# Side-chain replacements in a nanobody directed at Rpo11

The nanobody covered a surface of Rpo11, a subunit of DNA-directed RNA polymerase from Thermoplasmata, where the N-terminal strand runs beside a helix bearing both hydrophobic and charged side chains. All structures and effects on binding described here came from a predictive model, not from experiments.

Target sequence: MEIRKIKSTSNQLELEITGEDETLLNPITRVLLRYDDVEYASIIVDHPTSDKRRLYIRMKKGSSRDPITALEEAIKEARGELEDFREQFQKNKTA

Starting nanobody: QVQLVESGGGLVQVGGSLRLSCVVSGSTVLLLIMGWYRQAPGKRREMVADILLSGTAYYAGSVKGRFTISRDNAKKTSYLQMNNVKPEDTGVYYCRLLQLGDYWGQGTQVTVSS

In silico complex, binder last:
């Protein structure tokens, strides 16, 4: 997976994402939209047959967090939820 | 393909210090969350430390005040400085790159001896 910044300002972030693991983009976007200081977050598909996606994030005016920090915290939260699920599944499998 | 290679593991005496390094190679340009995890025999892999691109660091309670995570973004490298090591710090240490995907190194053994 490759991540490239397309646009990065104090309140906006646009990333180009190339690679295989798209299943986490929706969970991460869902987490971002729960944050009080995030105005908008979406996944953009310019070419449906491409392996490229764009992730757009806009922070509300007055937010003290930049969009990269918000993204990283959302990644941690979304991955933590997935890891808890896998842990419970492995316990059931070994029992 | 993204690859993570740990180095710096080995034998260290109780109360001693050891520094682990993880170099990320491959096509990725932007590295987000870098981290260190560890696993003792018969136990689950546990978080040791994470560091954000900004340099903000998070630590497991068992290592807080003794271990320090850092990163050199130009070298695509994270470091775990282990000070005042204890027998319970023994295990295989894995570096992690947490992006929109999840990448792990193959691990480096750390053994704390008295």
């Amino acid at each position: 997976m490759e991540i490239r910044k397309i646009k990065s300002t104090s309140n906006q972030l646009e990333l180009e994402i190339t690679g295989e693991d798209e299943t986490l983009l929706n969970p991460i976007t869902r987490v971002l939209l729960r944050y009080d200081d995030v105005e908008y977050a979406s996944i953009i598909v310019d070419h449906p047959t491409s392996d490229k996606r764009r992730l757009y994030i806009r922070m509300k005016k007055g937010s003290s967090r930049d969009p990269i920090t918000a993204l990283e915290e959302a990644i941690k939260e979304a991955r933590g939820e997935l890891e808890d699920f896998r842990e419970q599944f492995q316990k059931n499998k070994t029992a | 393909q993204v690859q993570l290679v740990e180095s710096g593991g080995g034998l260290v005496q109780v109360g001693g210090s050891l520094r682990l390094s993880c170099v990320v190679s491959g096509s990725t340009v932007l590295l987000l969350i870098m981290g260190w995890y560890r696993q003792a025999p018969g136990k689950r892999r546990e978080m040791v430390a994470d560091i954000l691109l900004s340099g903000t660091a998070y630590y497991a309670g068992s290592v807080k005040g003794r271990f320090t995570i850092s990163r050199d973004n130009a070298k695509k490298t994270s470091y775990l400085q282990m000070n005042n090591v204890k027998p319970e710090d023994t295990g295989v240490y894995y570096c992690r790159l947490l992006q929109l995907g999840d990448y792990w190194g193959q691990g480096t053994q750390v053994t704390v001896s008295s």

Residues are numbered sequentially along each chain, not by an antibody convention. Every replacement was made in the binder and compared with the reference, the best design up to that round.

## Round 1: L32I

L32I, in CDR1, was predicted to destabilize the complex severely. The leucine had rested against target I3 and E72, bridging strand and helix, whereas the variant could not be placed reliably. Isoleucine is equally hydrophobic but branches closer to the backbone, so shape probably mattered here. The starting design remained the reference.

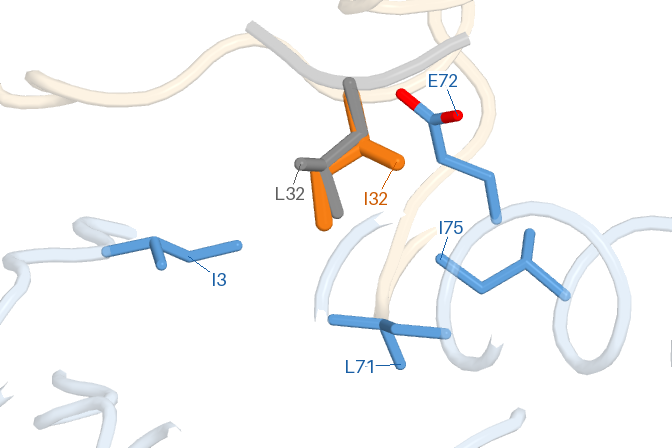
L32I near target I3, L71, E72 and I75, with the old side chain in gray, the new one in orange and target residues in blue. Throughout, dashed lines are the polar contacts of just the one model drawn; the text follows the consensus of the predictions, so the two can differ.

## Round 2: I33Y, Y58E, R96E, L100M

Together, I33Y, Y58E, R96E and L100M gave a much lower predicted affinity and were discarded. Binder I33 had lain against the target helix, which Y58 only grazed, while R96 sat near the like-charged target R79 and L100 touched a hydrophobic patch including target I17, L25 and I75. No dependable binding geometry emerged, and the loss could not be assigned to one replacement.

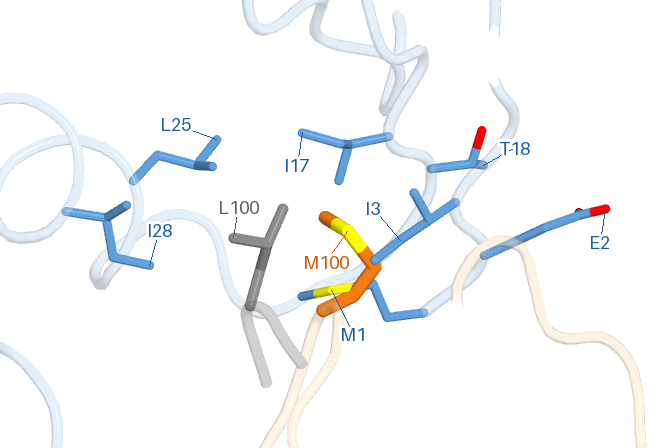
L100M, superimposed on the earlier pose, near target I3, I17, L25 and I28.

## Round 3: D102E

The CDR3 replacement D102E was computed to be favorable and became the reference. Both acids lay against target R79 and formed a salt bridge with it, although binder L100 lost contact with target I3. Glutamate's extra methylene may have allowed a more relaxed ion pair, but the contacts alone did not explain the gain.

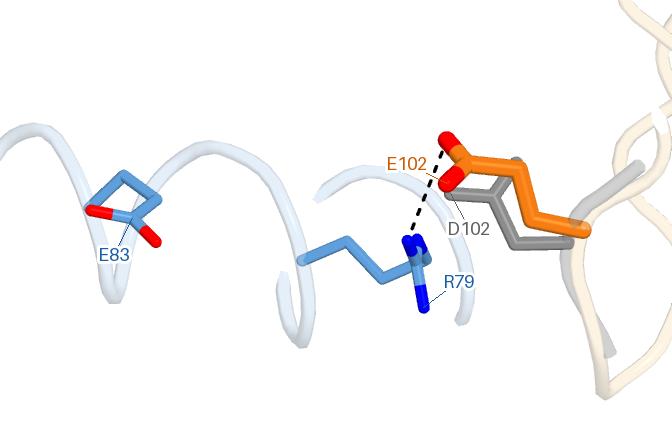
D102E beside target R79 and E83.

## Round 4: L53Y

Predicted affinity was higher with L53Y, in CDR2, which was carried forward. Tyrosine kept the leucine's contact with target I68 and its backbone hydrogen bond to target E72. Elsewhere, binder S27 and Y58 lost contact with target E2 and K76, respectively. The broad ring may have covered I68 better, though it gained no new partner.

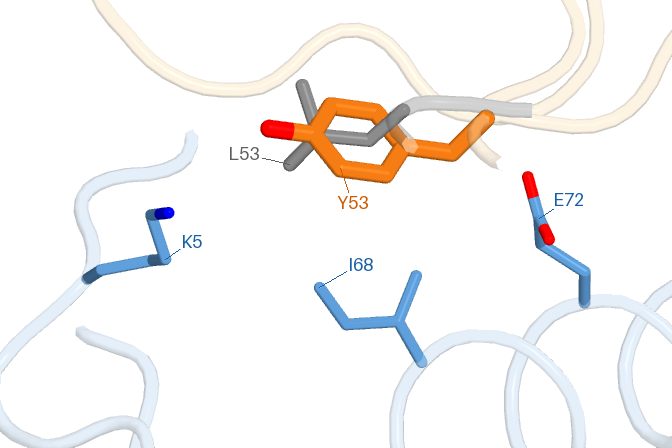
L53Y with target K5, I68 and E72.

## Round 5: L98I

L98I, in CDR3, was predicted to be harmful and was dropped. Leucine had touched both I75 and R79 on the target helix, but isoleucine reached only R79. Binder L32 picked up a contact with target I3, which apparently did not make up for the lost hydrophobic packing.

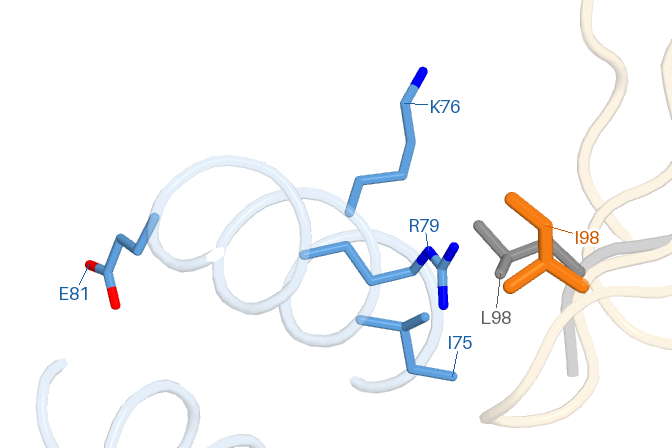
L98I alongside target I75, K76 and R79.

## Round 6: V29P, Y53F, R96D, L100F

The combination of V29P, Y53F, R96D and L100F was computed to be unfavorable, leaving the reference unchanged. D96 turned a likely repulsion into a salt bridge with target R79, F100 reached further into the hydrophobic patch, and F53 kept the tyrosine's contacts. However, P29 gave up valine's packing against target R4, and binder L32 lost target E72. Proline may have distorted CDR1, but the individual effects could not be separated.

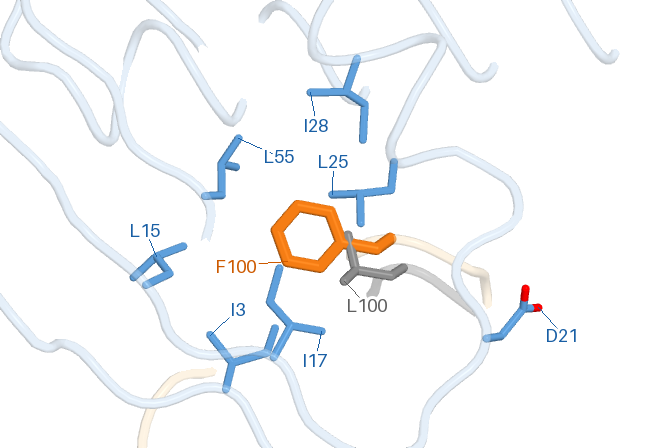
L100F among target I3, I17, L25, I28 and L55.

## Round 7: L100D

Predicted affinity was far lower with L100D, and the reference stood. Leucine had nestled among target M1, I17, L25 and I75, whereas the aspartate variant had no trustworthy pose. Burying a carboxylate among nonpolar side chains carries a large desolvation cost, the likely cause.

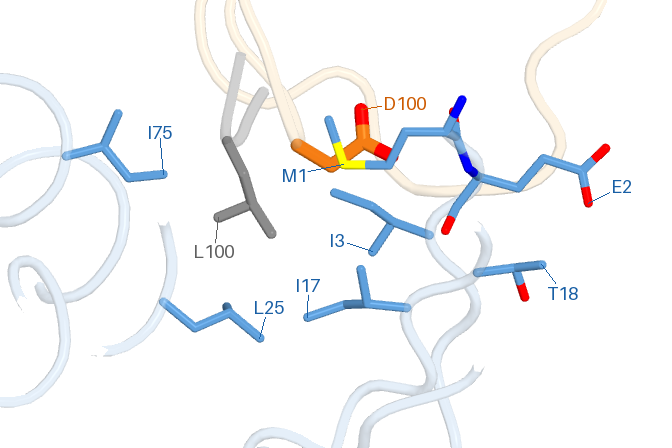
L100D, overlaid on the earlier pose, near target M1, I17, L25 and I75.

## Round 8: S27L, D50E, Y53V, L98Y

S27L, D50E, Y53V and L98Y were jointly predicted to destabilize the complex greatly and were not kept. Binder S27 had no stable partner, but the other positions all engaged the target helix: D50 paired with K76, Y53 met I68 and E72, and L98 met I75 and R79. The variant's placement was uncertain, so no single culprit could be identified.

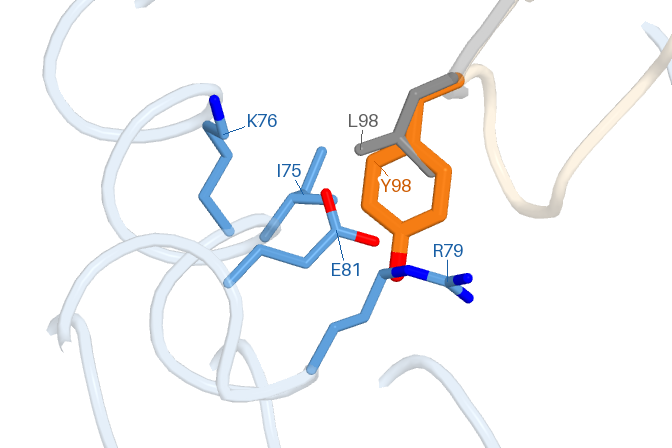
L98Y, superimposed on the earlier pose, beside target I75, K76 and R79.

## Round 9: G101R

G101R, in CDR3, was predicted to be harmless but no improvement, so glycine stayed. Glycine had only brushed target M1 and L24. Arginine formed a salt bridge with target E20, and CDR1 gained contacts with target I3. The cost of desolvating and ordering a long, charged side chain may have offset these additions.

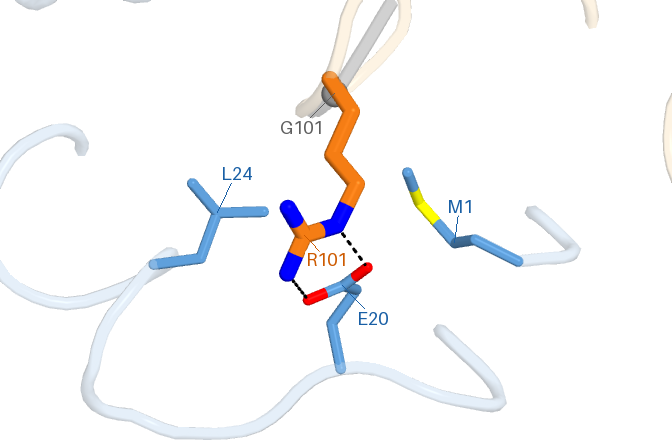
G101R with target M1, E20 and L24.

## Round 10: V29Q, L30I, Y58N, L100F

The set V29Q, L30I, Y58N and L100F was predicted to stabilize the complex and became the new reference. Q29 still lay against target R4 and added hydrogen bonds to the backbone of target I3 and K5. I30 kept its backbone bond to I3 but lost target L15, and N58 scarcely touched target K76. F100 retained the leucine's partners and added target I3, I28, L55 and L71.

Closer strand pairing and a fuller hydrophobic pocket were both plausible contributors. L100F had also been part of the unfavorable set in round 6, so it did not guarantee a gain.

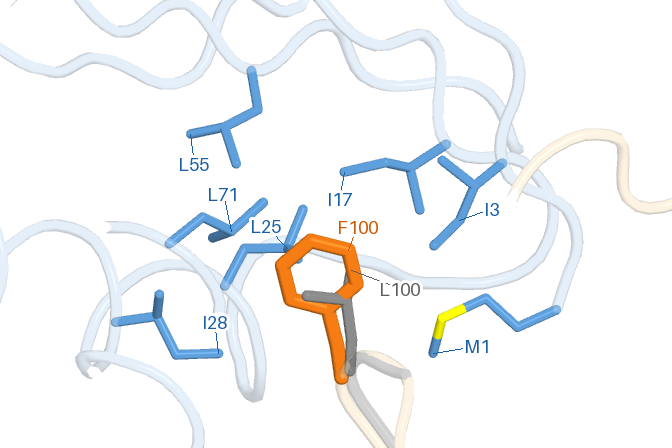
L100F surrounded by target M1, I3, I17, L25, I28, L55 and L71.

## Round 11: F100T

F100T lowered the predicted affinity, and phenylalanine was retained. Threonine hydrogen-bonded to target E20 and still touched M1, L25 and I28, but lost I3, I17, L55, L71 and I75. This single replacement suggested that filling the pocket was worth more than a polar bond at its edge.

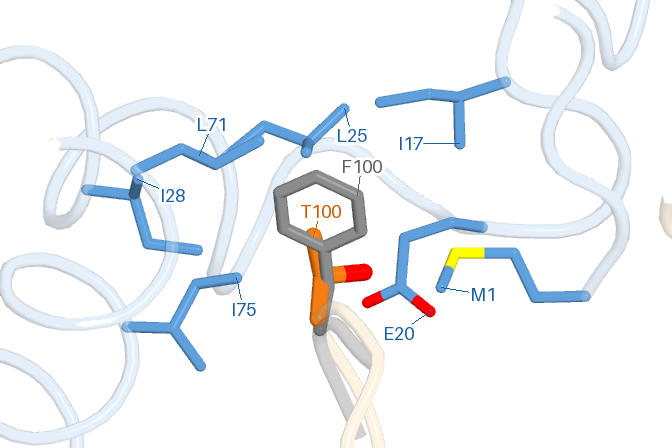
F100T with target M1, I17, E20, L25, I28, L71 and I75.

## Round 12: D50E, F100Y, E102Q, Y103L

Made together, D50E, F100Y, E102Q and Y103L were computed to be highly unfavorable and were rejected. E50 preserved the salt bridge to target K76, but Y100 lay outside the pocket, against target M1 and E2, perhaps because its hydroxyl was costly to bury. Neutral Q102 lost the salt bridge to target R79, and L103 lost the hydrogen bond to the backbone of target M1. Any of these losses could have contributed.

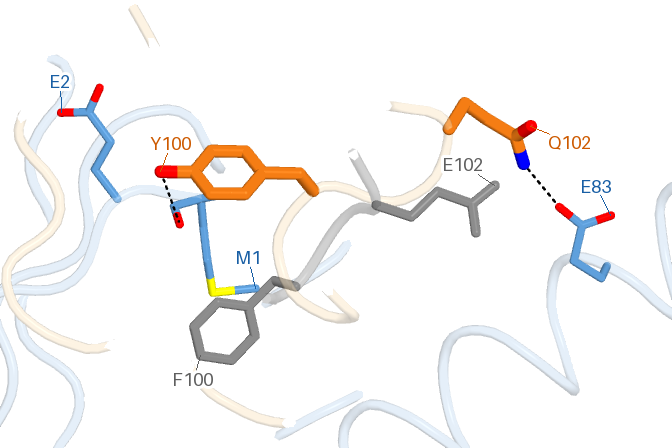
F100Y and E102Q, with the old binder overlaid on the new pose, and target M1, E2 and E83.

## Round 13: Y103F

With Y103F, at the end of CDR3, predicted affinity was essentially unchanged, and the reference stood. Removing the hydroxyl eliminated the hydrogen bond to the backbone of target M1 and left only a glancing contact. That bond therefore appeared to contribute little.

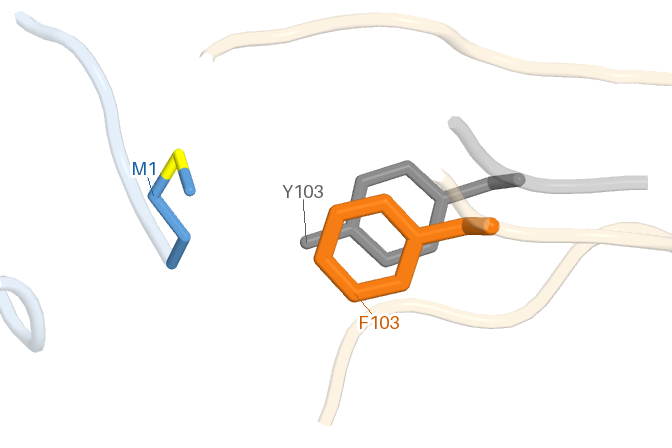
Y103F next to target M1.

## Round 14: I33F

I33F, in CDR1, was predicted to be very harmful and was discarded. The ring kept isoleucine's contacts with target E72 and K76 and added I75, while binder E102 stopped packing against target R79. These modest changes did not account for so large a loss, although the bulkier side chain may have strained the fit against the helix.

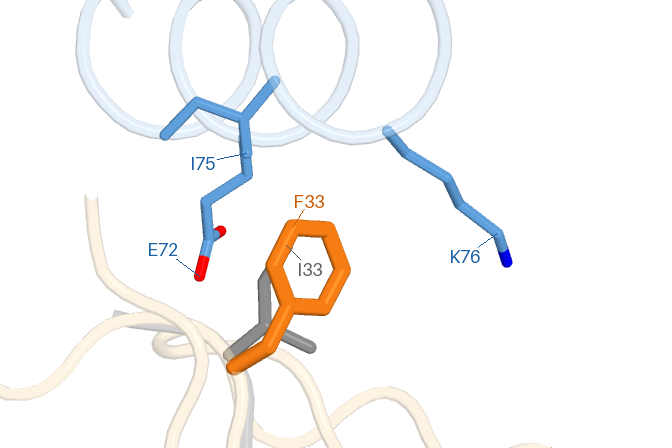
I33F against target E72, I75 and K76.

## Round 15: Y53K

Y53K gave a sharply lower predicted affinity, so tyrosine stayed. Its contacts with target I68 and E72 gave way to a complex that could not be modelled with confidence. Both leucine and tyrosine had been accommodated here, suggesting that nonpolar bulk suited I68 better than a flexible, charged chain.

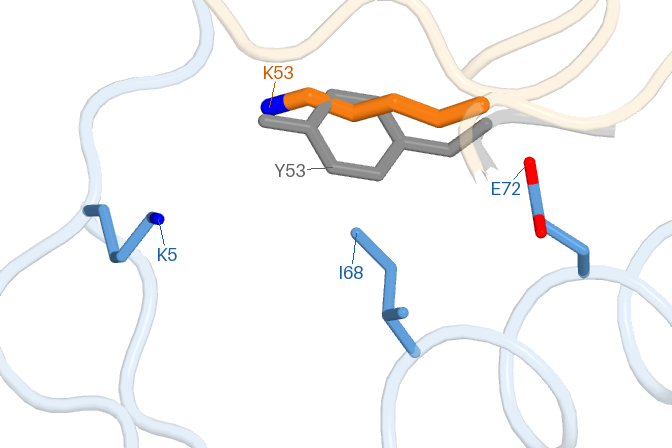
Y53K, superimposed on the earlier pose, near target K5, I68 and E72.

## Round 16: L32R

L32R was predicted to destabilize the complex strongly and was not adopted. In the reference, leucine sat among target I3, I68 and E72. Arginine might in principle have paired with E72, but no reliable pose resulted. Taken with round 1, this pointed to a hydrophobic site sensitive to both shape and charge.

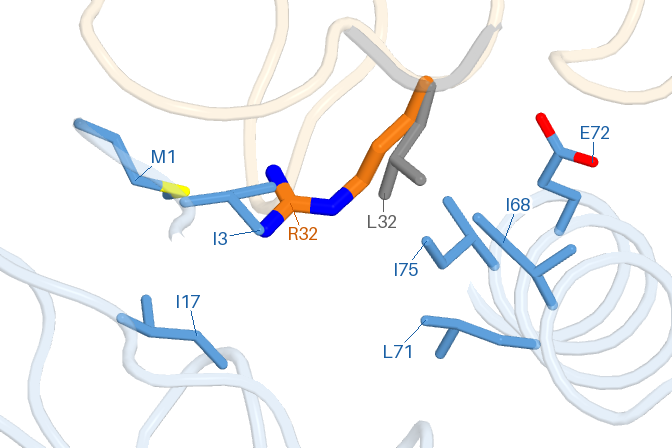
L32R, overlaid on the earlier pose, near target I3, I68, L71 and E72.

## Round 17: Q99Y

Q99Y, in CDR3, was computed to be markedly unfavorable, and glutamine was kept. Tyrosine maintained the contact with target I3 and added M1, while binder Y103 lost its hydrogen bond to M1. Because that bond had seemed dispensable in round 13, the contacts left the large drop unexplained. Crowding next to binder F100 was one possibility.

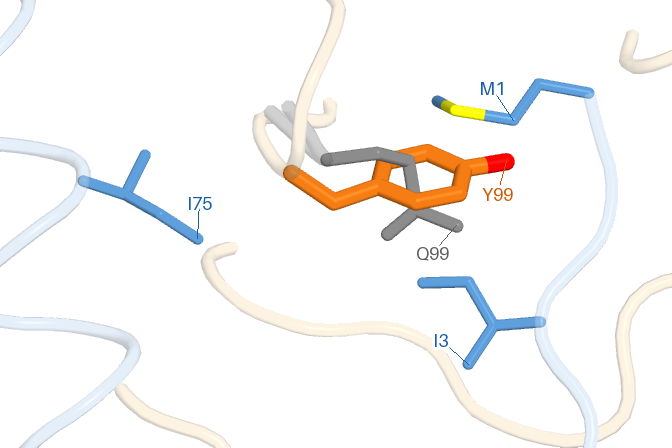
Q99Y near target M1, I3 and I75.

## Round 18: I33W

Predicted affinity was much lower with I33W, which was also discarded. Tryptophan still touched target E72 and K76 and added a backbone hydrogen bond to E72, but the salt bridge between binder D50 and target K76 disappeared. As with phenylalanine, an aromatic ring seemed too large for this position.

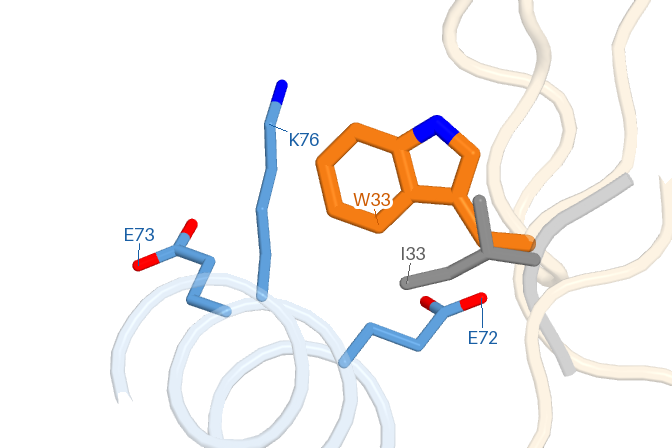
I33W beside target E72, E73 and K76.

## Round 19: Q29E

Q29E, in CDR1, was predicted to be neither helpful nor harmful, and the reference was unchanged. Glutamate reproduced glutamine's packing on target R4 and its hydrogen bonds to the backbone of target I3 and K5, while binder E102 lost its packing on target R79. The added charge formed no salt bridge with R4 or K5, consistent with the lack of gain.

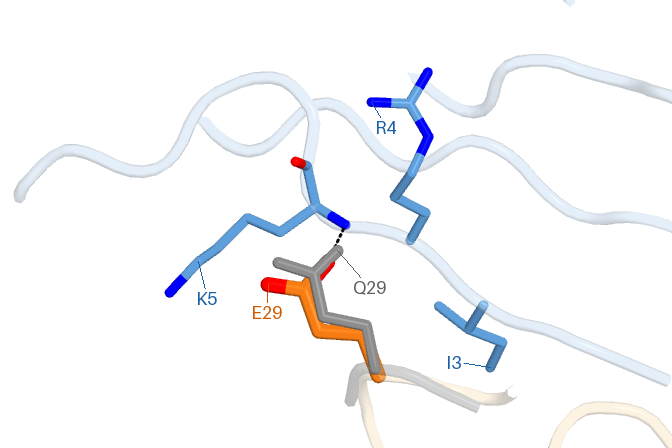
Q29E along target I3, R4 and K5.

## The final design and the target's preferences

The best design was that of round 10, carrying V29Q, L30I, L53Y, Y58N, L100F and D102E. Its interface was modelled with confidence, and its predicted affinity was far higher than that of the starting nanobody.

Final nanobody: QVQLVESGGGLVQVGGSLRLSCVVSGSTQILLIMGWYRQAPGKRREMVADILYSGTANYAGSVKGRFTISRDNAKKTSYLQMNNVKPEDTGVYYCRLLQFGEYWGQGTQVTVSS

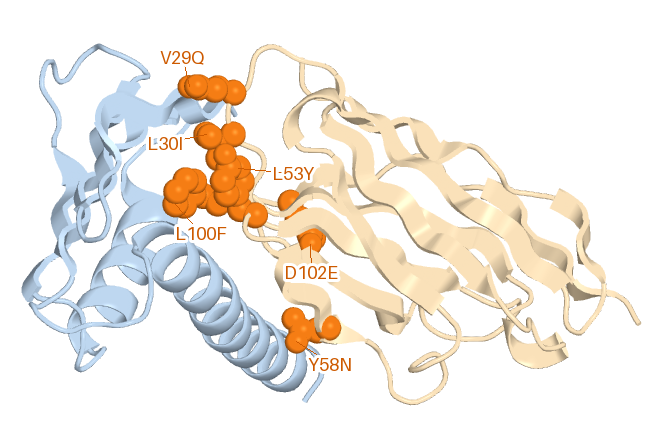
The final complex, with the target in pale blue, the binder in pale orange and side chains that differ from the start as orange spheres.

The predictions favored a large nonpolar side chain at binder position 100, with phenylalanine filling the pocket lined by target I3, I17, L25, I28, L55, L71 and I75. In the best design, binder residues 28 to 30 ran along the target's N-terminal strand and hydrogen-bonded to its backbone, with glutamine or glutamate serving equally at 29. Against the target helix, the predictions favored leucine at binder positions 32 and 98, isoleucine at 33 and tyrosine at 53. Acidic binder residues at 50 and 102 met target K76 and R79, with glutamate preferred at 102. Binder positions 101 and 103 tolerated the single replacements tried.

The predictions disfavored small polar or charged residues at binder position 100, positive charge at 32 or 53, isoleucine in place of leucine at 32 or 98, and aromatic rings at 33 or 99. Extra polar contacts at the rim brought no evident computed benefit on their own, and did not compensate for lost packing in the hydrophobic pocket.